Designing a minibinder against a DUF1573 domain-containing protein from Bacteroidota

The starting design was a 92-residue, three-helix minibinder that lay mainly against loops of its target, a DUF1573 domain-containing protein from Bacteroidota. Every structure and binding outcome described here was computed, and none was measured.

Target sequence: MKKIFTLLVVFGLAITSATAQETSKKAKKAKTTVAKVNGAGMVFDSETIDYGTIAHNSDGKREFVFTNNGNAPLIITNAQGSCGCTVPSSPKEPIMPGAKGVIGVKYATDRVGAFTKTVTITSNATGQPTKILTIKGNVLPDEVKS

Starting design: SLIEELKQEIREVMMEMMLQGNEIFQELDEDDEELFEELSDFFEKKFTRLYKKFLKVRDNDDISDEEFERFVREFMKLVEEFQSIVEKFESR

The two are predicted to dock like this:
Amino acid sequence: MKKIFTLLVVFGLAITSATAQETSKKAKKAKTTVAKVNGAGMVFDSETIDYGTIAHNSDGKREFVFTNNGNAPLIITNAQGSCGCTVPSSPKEPIMPGAKGVIGVKYATDRVGAFTKTVTITSNATGQPTKILTIKGNVLPDEVKS
Amino acid sequence: SLIEELKQEIREVMMEMMLQGNEIFQELDEDDEELFEELSDFFEKKFTRLYKKFLKVRDNDDISDEEFERFVREFMKLVEEFQSIVEKFESR
Repeated sequence: MKKIFTLLVVFGLAITSATAQETSKKAKKAKTTVAKVNGAGMVFDSETIDYGTIAHNSDGKREFVFTNNGNAPLIITNAQGSCGCTVPSSPKEPIMPGAKGVIGVKYATDRVGAFTKTVTITSNATGQPTKILTIKGNVLPDEVKS
Repeated sequence: SLIEELKQEIREVMMEMMLQGNEIFQELDEDDEELFEELSDFFEKKFTRLYKKFLKVRDNDDISDEEFERFVREFMKLVEEFQSIVEKFESR
């Protein structure tokens, strides 16, 4: 069992802390293409999903598909809806370079009317520590007058 | 169980390597091209291969002690390789 503690100690040598403290931003540029020098990437096929006009209590689940277009694993640490009516789900596993992943979203379609809501994704993606995705649509009321 | 606790610890260490690796990528500059390529190869090939094996190990509730120990040895080699890259980064 000491192997596990040794492993954690070796890995956690606070190397990142010292690096972050130095903030050694040599205002310089990468000679390679942007995706190859930037670490983890996250590029969505679409950043907006329009449900269109949908029935009351219809299926509220939709999916945002993305690709890790970087050269390091992508880790999504949080996904948060703008209201309780918008419930996201995100991969618990890292997305390896070149692989695809899915952000699920469920809108509460028991809420009648037009909606525009967002999902905020927190990740290690370079240059976009937060990413905002949008859902919109219009939920019709039930048929009136029977 | 002890094996299930170790699986969780391994997952956390692999997550930390990914986070630290991304931070290192952001600190590298044009004078660091060899290290950039070494770190890229590490994550794109070696880390990715072992992470796929880890997922199979994690999902195998009946894994033998011997098979799990073989995986742990591969994991420790991966950690050592990452630390070598970190040492190069810090000495640049």

On binder helix 1, M15, M18 and L19 covered a nonpolar patch formed by the target's P73, I75 and P94. Binder N22 hydrogen-bonded to the backbone of target A40 and N124, with binder F25 nearby. On helix 2, binder S40 hydrogen-bonded to target N71, binder F43, F47, T48 and Y51 spread over target P73, P94 and M96, and binder R58 formed a salt bridge with target E93. Helices 1 and 3 also touched the target's hydrophobic N-terminal stretch. Each round made substitutions in the binder and was compared with the reference, the best design up to that point.

Round 1 combined E30->I and Y51->F. Loop residue E30 had only grazed target K28, while Y51 had hydrogen-bonded to target E93 and rested against P94 and M96. The pair was predicted to impair binding, and the variant could not be placed reliably. Phenylalanine lacks the hydroxyl needed to bond to E93, a plausible cost, although the isoleucine may also have contributed.

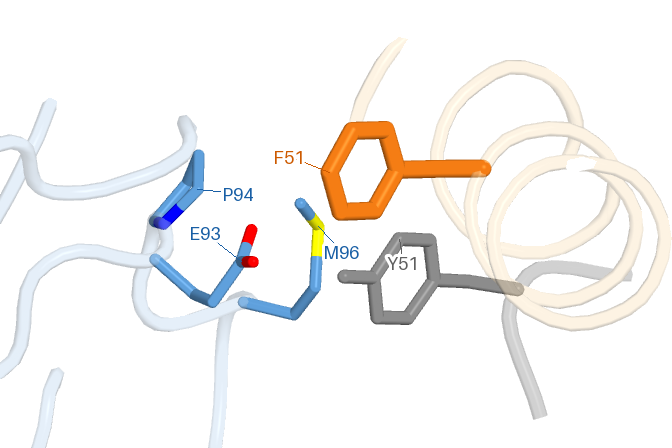
Y51->F beside target E93, P94 and M96, with the old side chain in gray, the new one in orange and target residues in blue. The close-ups each come from a single predicted structure, whose polar contacts are dashed; the text goes by what most predictions agree on, which may be fewer bonds.

Round 2 tried L2->F at the start of helix 1, where the leucine had no consistent contact with the target. Computed binding stayed about level, and the reference was unchanged. The pose shifted and binder R11 gained a salt bridge with target E93, but the phenylalanine itself found no lasting partner.

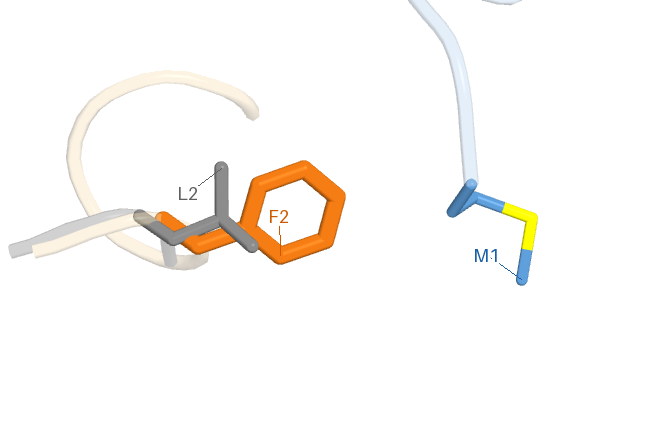
L2->F, shown with target M1.

Round 3 made D29->K in the loop after helix 1, where the aspartate had formed a salt bridge with target K26. Computed binding went down, and no dependable pose emerged. This stretch of the target is rich in lysine, so another positive charge was probably repelled.

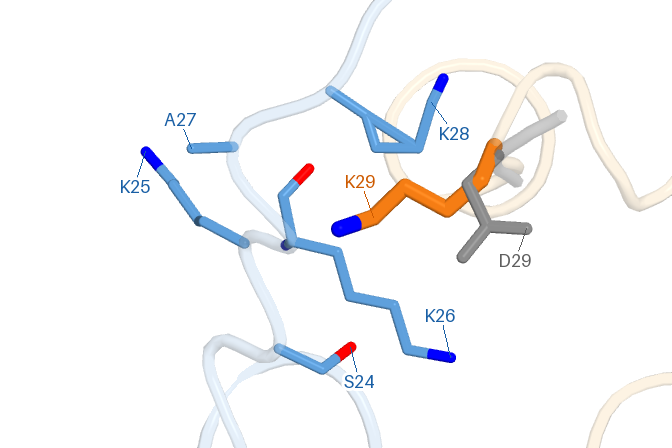
D29->K with the target segment from S24 to K28.

Round 4 paired L55->Y on helix 2 with F89->Y on helix 3. L55 had brushed target E93, and F89 had no regular target partner. The variant was predicted to bind more weakly, and its placement was uncertain. The contacts did not explain the loss or show which tyrosine mattered.

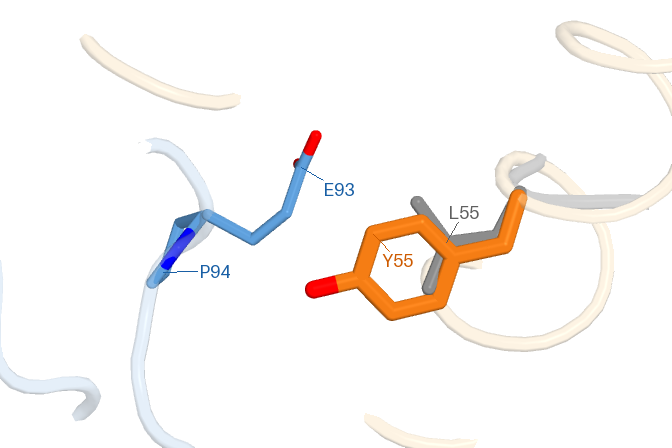
L55->Y near target E93 and P94.

In round 5, Q26->S shortened a helix 1 side chain that had just reached target T126. It came out behind in the prediction, without a trustworthy pose. Serine may have been too short to reach the target, and it also favors a helix less than glutamine does.

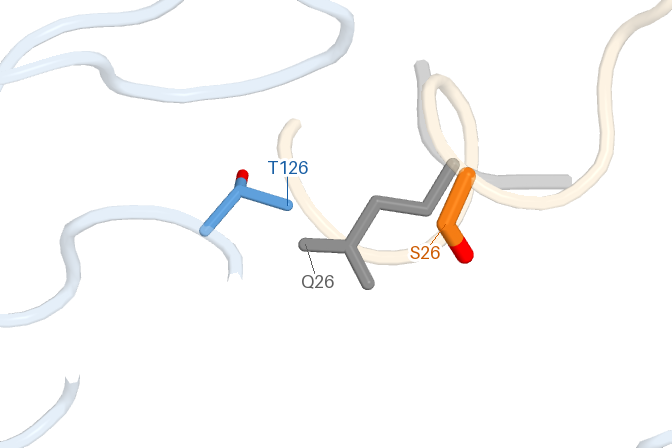
Q26->S beside target T126.

Round 6 introduced T48->W on helix 2, where the threonine had sat against target M96. The substitution was predicted to diminish binding, and the complex could not be modelled with confidence. With binder F47 and Y51 already around that methionine, there was probably too little room for tryptophan.

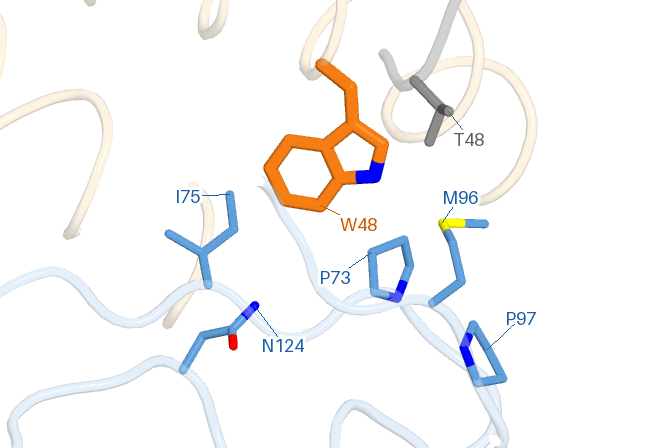
T48->W among target P73, I75, M96, P97 and N124.

Round 7 tested V79->A on helix 3, at a position with no persistent target contact. This design was predicted to bind more tightly and became the reference. The alanine made no lasting contact either, but the pose moved. Binder F75 met target L8 and binder R11 paired with target E93, while binder M18 left target I75. The effect was presumably indirect, with the smaller side chain perhaps letting helix 3 settle closer to the target's N-terminal helix.

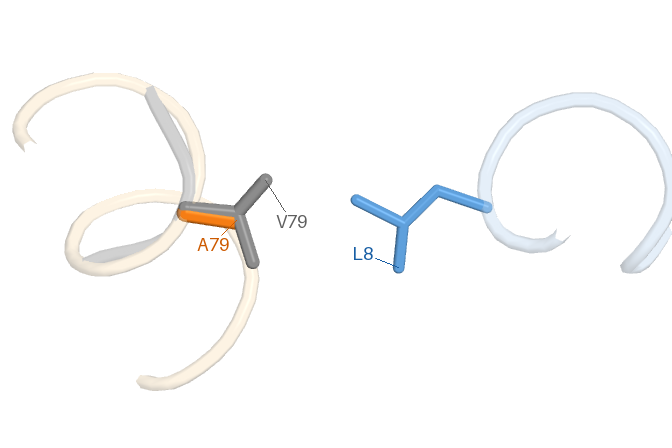
V79->A near target L8.

Round 8 brought together I10->A and S40->G. I10, on helix 1, had no stable target contact, whereas S40 had touched target N71 and hydrogen-bonded to it. Computed binding fell sharply, leaving no reliable pose. Glycine gives up the serine hydroxyl and tends to loosen a helix, and the alanine may have weakened the binder's own packing. The two effects could not be separated.

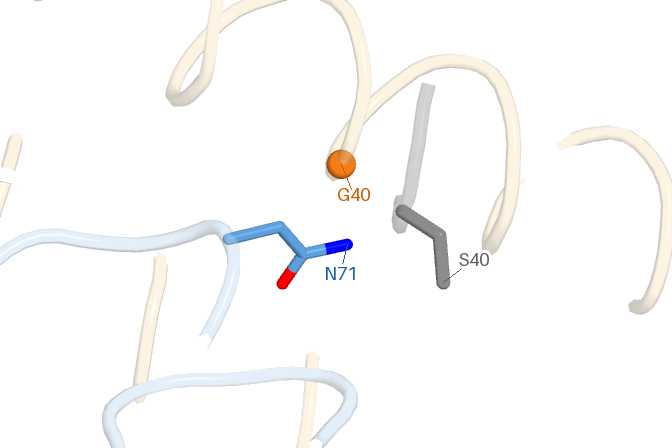
S40->G beside target N71.

Round 9 combined Q26->K with A79->V, which restored the original valine. In the reference, Q26 had hydrogen-bonded to target T126 and the backbone of N38, while A79 had no regular partner. The variant came out far behind in the prediction and had no well-defined pose. Lysine cannot both donate and accept hydrogen bonds as glutamine does, but the valine also undid round 7, so the lysine's share was unclear.

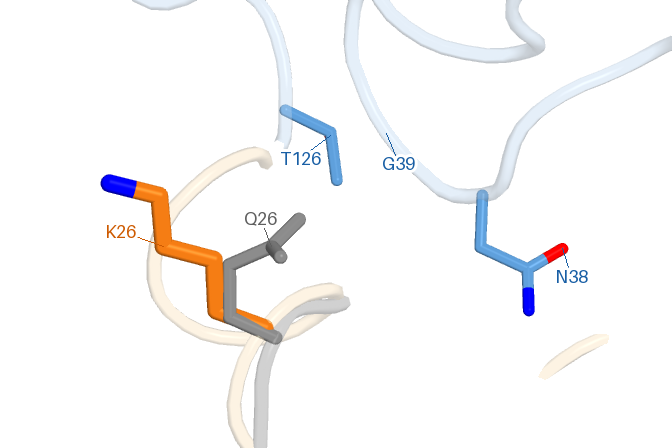
Q26->K with target N38, G39 and T126.

Round 10 made Y51->K alone, replacing the tyrosine that had bonded to target E93 and covered P94 and M96. It was predicted to impair binding severely, and no convincing placement was found. Lysine could in principle pair with E93, but it offers no flat ring to the proline and methionine. Read with round 1, this suggested that the site suited a ring and a hydroxyl together.

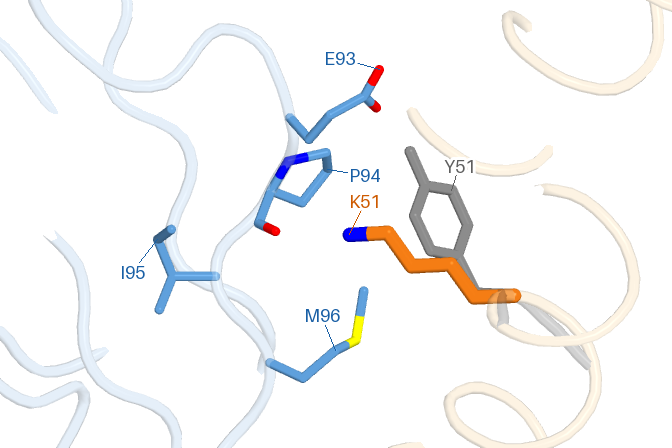
Y51->K beside target E93, P94, I95 and M96.

Round 11 paired Q26->Y with A79->V, again replacing the glutamine bonded to target N38 and T126 and the alanine that made no steady contact. Binding was predicted to be much weaker, and the pose was unresolved. The valine once more clouded the interpretation. Still, serine, lysine and tyrosine at position 26 had all appeared in losing designs, consistent with a preference for glutamine's reach and amide group.

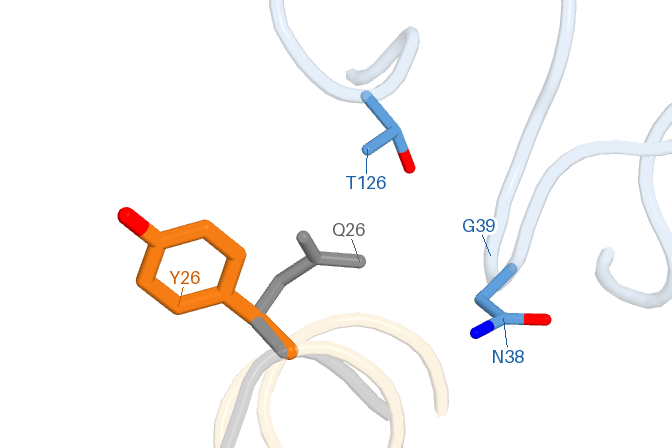
Q26->Y with target N38, G39 and T126.

Round 12 tried L6->M early in helix 1, where the leucine had no sustained target contact. The prediction was essentially unchanged, so the substitution was left out. The methionine reached target M1, while binder R11 lost its salt bridge with target E93. A contact at the target's probably mobile tip may have been worth little.

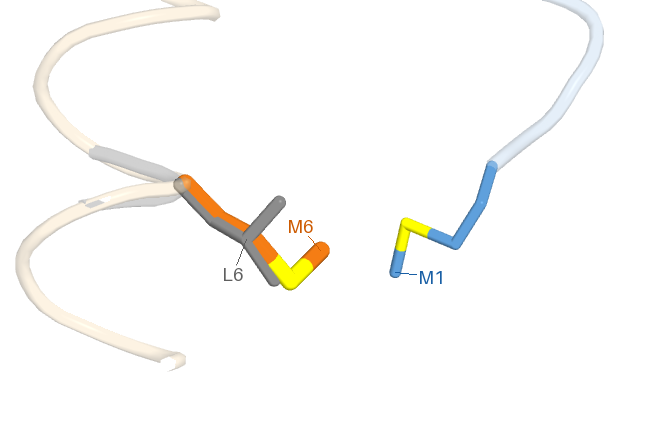
L6->M beside target M1.

Round 13 combined E44->V on helix 2 with D65->E on helix 3. E44 had lain against target N71 and P97, and D65 had no consistent partner. The pair was predicted to boost binding, and both were carried forward. V44 kept the same neighbors, and E65 still made no lasting contact. In the shifted pose, binder L2, F25 and F43 gained contacts with target M1, N38 and A72 respectively, and the bridge from binder R11 to target E93 was lost. A nonpolar valine plausibly suited the proline better than a charged glutamate, though neither substitution was tested alone.

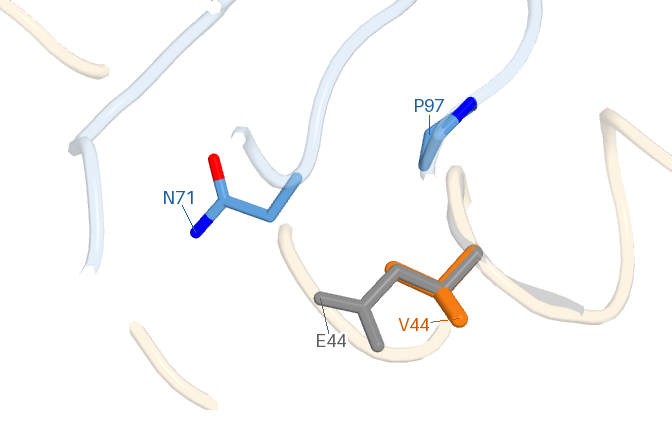
E44->V beside target N71 and P97.

Round 14 made F25->L on helix 1, where the ring had touched target N38, G39, N71 and A72. Computed binding went up greatly, and the variant became the reference. The leucine kept G39 and N71, and as the pose adjusted, binder N22 came against target A72. This surface of small and polar loop residues probably accommodated leucine more easily than a rigid ring, letting the helix seat better even though position 25 itself touched less.

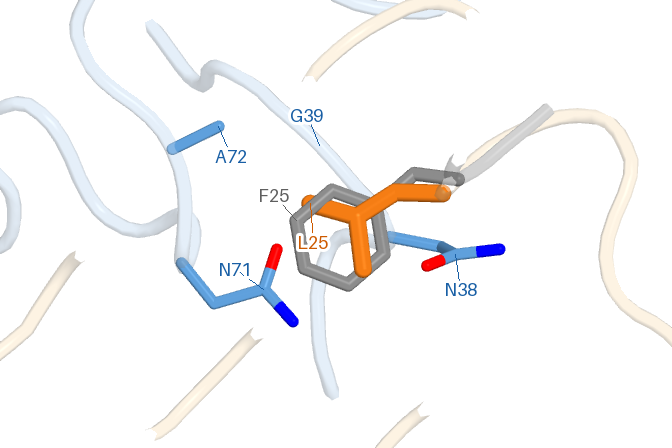
F25->L among target N38, G39, N71 and A72.

Round 15 tested Q20->L, replacing a helix 1 glutamine with no dependable target contact. The variant finished about even with the reference in the prediction and was set aside. The pose shifted and the leucine touched target A14, apparently too small or peripheral a contact to matter.

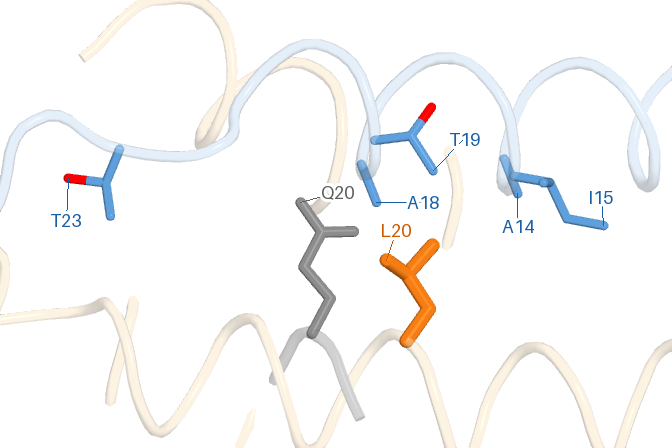
Q20->L near target A14, I15, A18, T19 and T23.

Round 16 returned to L6->M, with the leucine now in faint contact with target I4. Computed binding hardly moved, and the reference stood. The methionine again reached target M1, in a shifted pose, and this nonpolar contact seemed to add little.

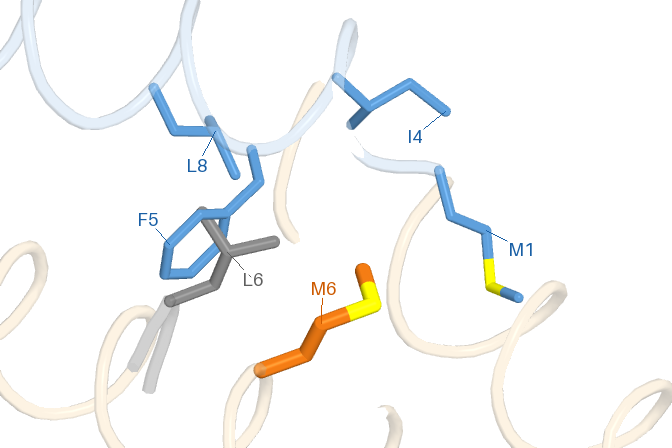
L6->M near target M1, I4, F5 and L8.

Round 17 combined D29->N with F36->N. D29 had by then been resting against target K28 and forming a salt bridge with it, and F36, on helix 2, had leaned on target N38. The pair was predicted to improve binding and entered the reference. N36 hydrogen-bonded to target N38, which N29 only skimmed, and binder L25 lost touch with target N71 as the pose moved. Matching an amide with an amide was a likely benefit, although neither substitution was isolated. The salt bridge was dispensable here, suggesting that the trouble in round 3 had been the added positive charge.

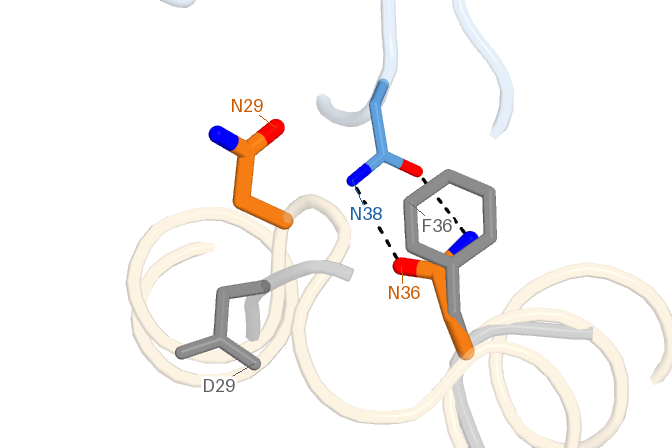
F36->N and D29->N around target N38.

Round 18 applied L6->M to this reference, in which the leucine had no regular target contact. Predicted binding was much the same, and the leucine stayed. The pose shifted, but the methionine found no steady partner, consistent with a position outside the main interface.

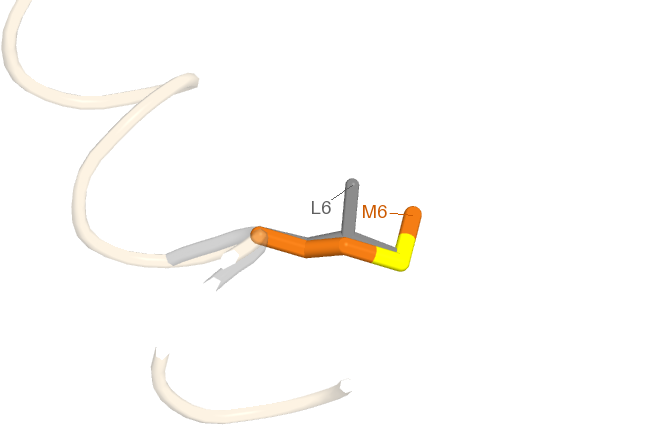
L6->M, with no target residue close enough to be drawn.

The best design overall came from round 17 and carried F25->L, D29->N, F36->N, E44->V, D65->E and V79->A. It was predicted to bind far more tightly than the starting design, with a confidently modelled interface.

Final design: SLIEELKQEIREVMMEMMLQGNEILQELNEDDEELNEELSDFFVKKFTRLYKKFLKVRDNDDISEEEFERFVREFMKLAEEFQSIVEKFESR

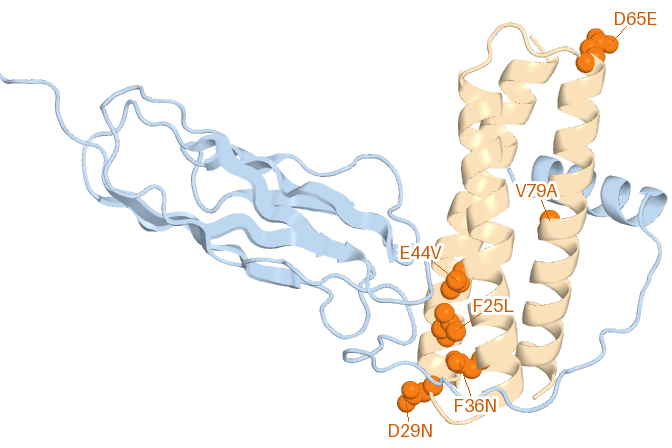
The whole final complex, with the target in pale blue, the binder in pale orange and the side chains that differ from the start as orange spheres.

The predictions favored a binder that covered the target's nonpolar loop residues with hydrophobic side chains. Binder M15, M18 and L19 lay over target P73, I75 and P94, while binder F43, V44, F47 and T48 covered target A72, P73, M96 and P97. Binder Y51 supplied a ring for target P94 and M96 and a hydroxyl for E93, which also paired with binder R58. On helix 3, binder F75 and M76 met target L8, and alanine was preferred to valine at position 79. Several of these positions were never varied, so their roles rested on the modelled contacts alone.

Along the polar edge, the predictions favored neutral hydrogen-bonding side chains: binder N22 for the backbone of target A40 and N124, binder N36 for target N38, binder S40 for target N71, and binder Q26 beside target T126. Leucine at binder position 25, against target N38 and G39, was strongly preferred to phenylalanine. They argued against tryptophan at position 48, lysine at 29 or 51, and serine at 26, and less conclusively against lysine or tyrosine at 26, glycine at 40 and phenylalanine at 51. Nonpolar substitutions at binder positions 2, 6 and 20, toward the target's N-terminal stretch, brought no clear predicted gain.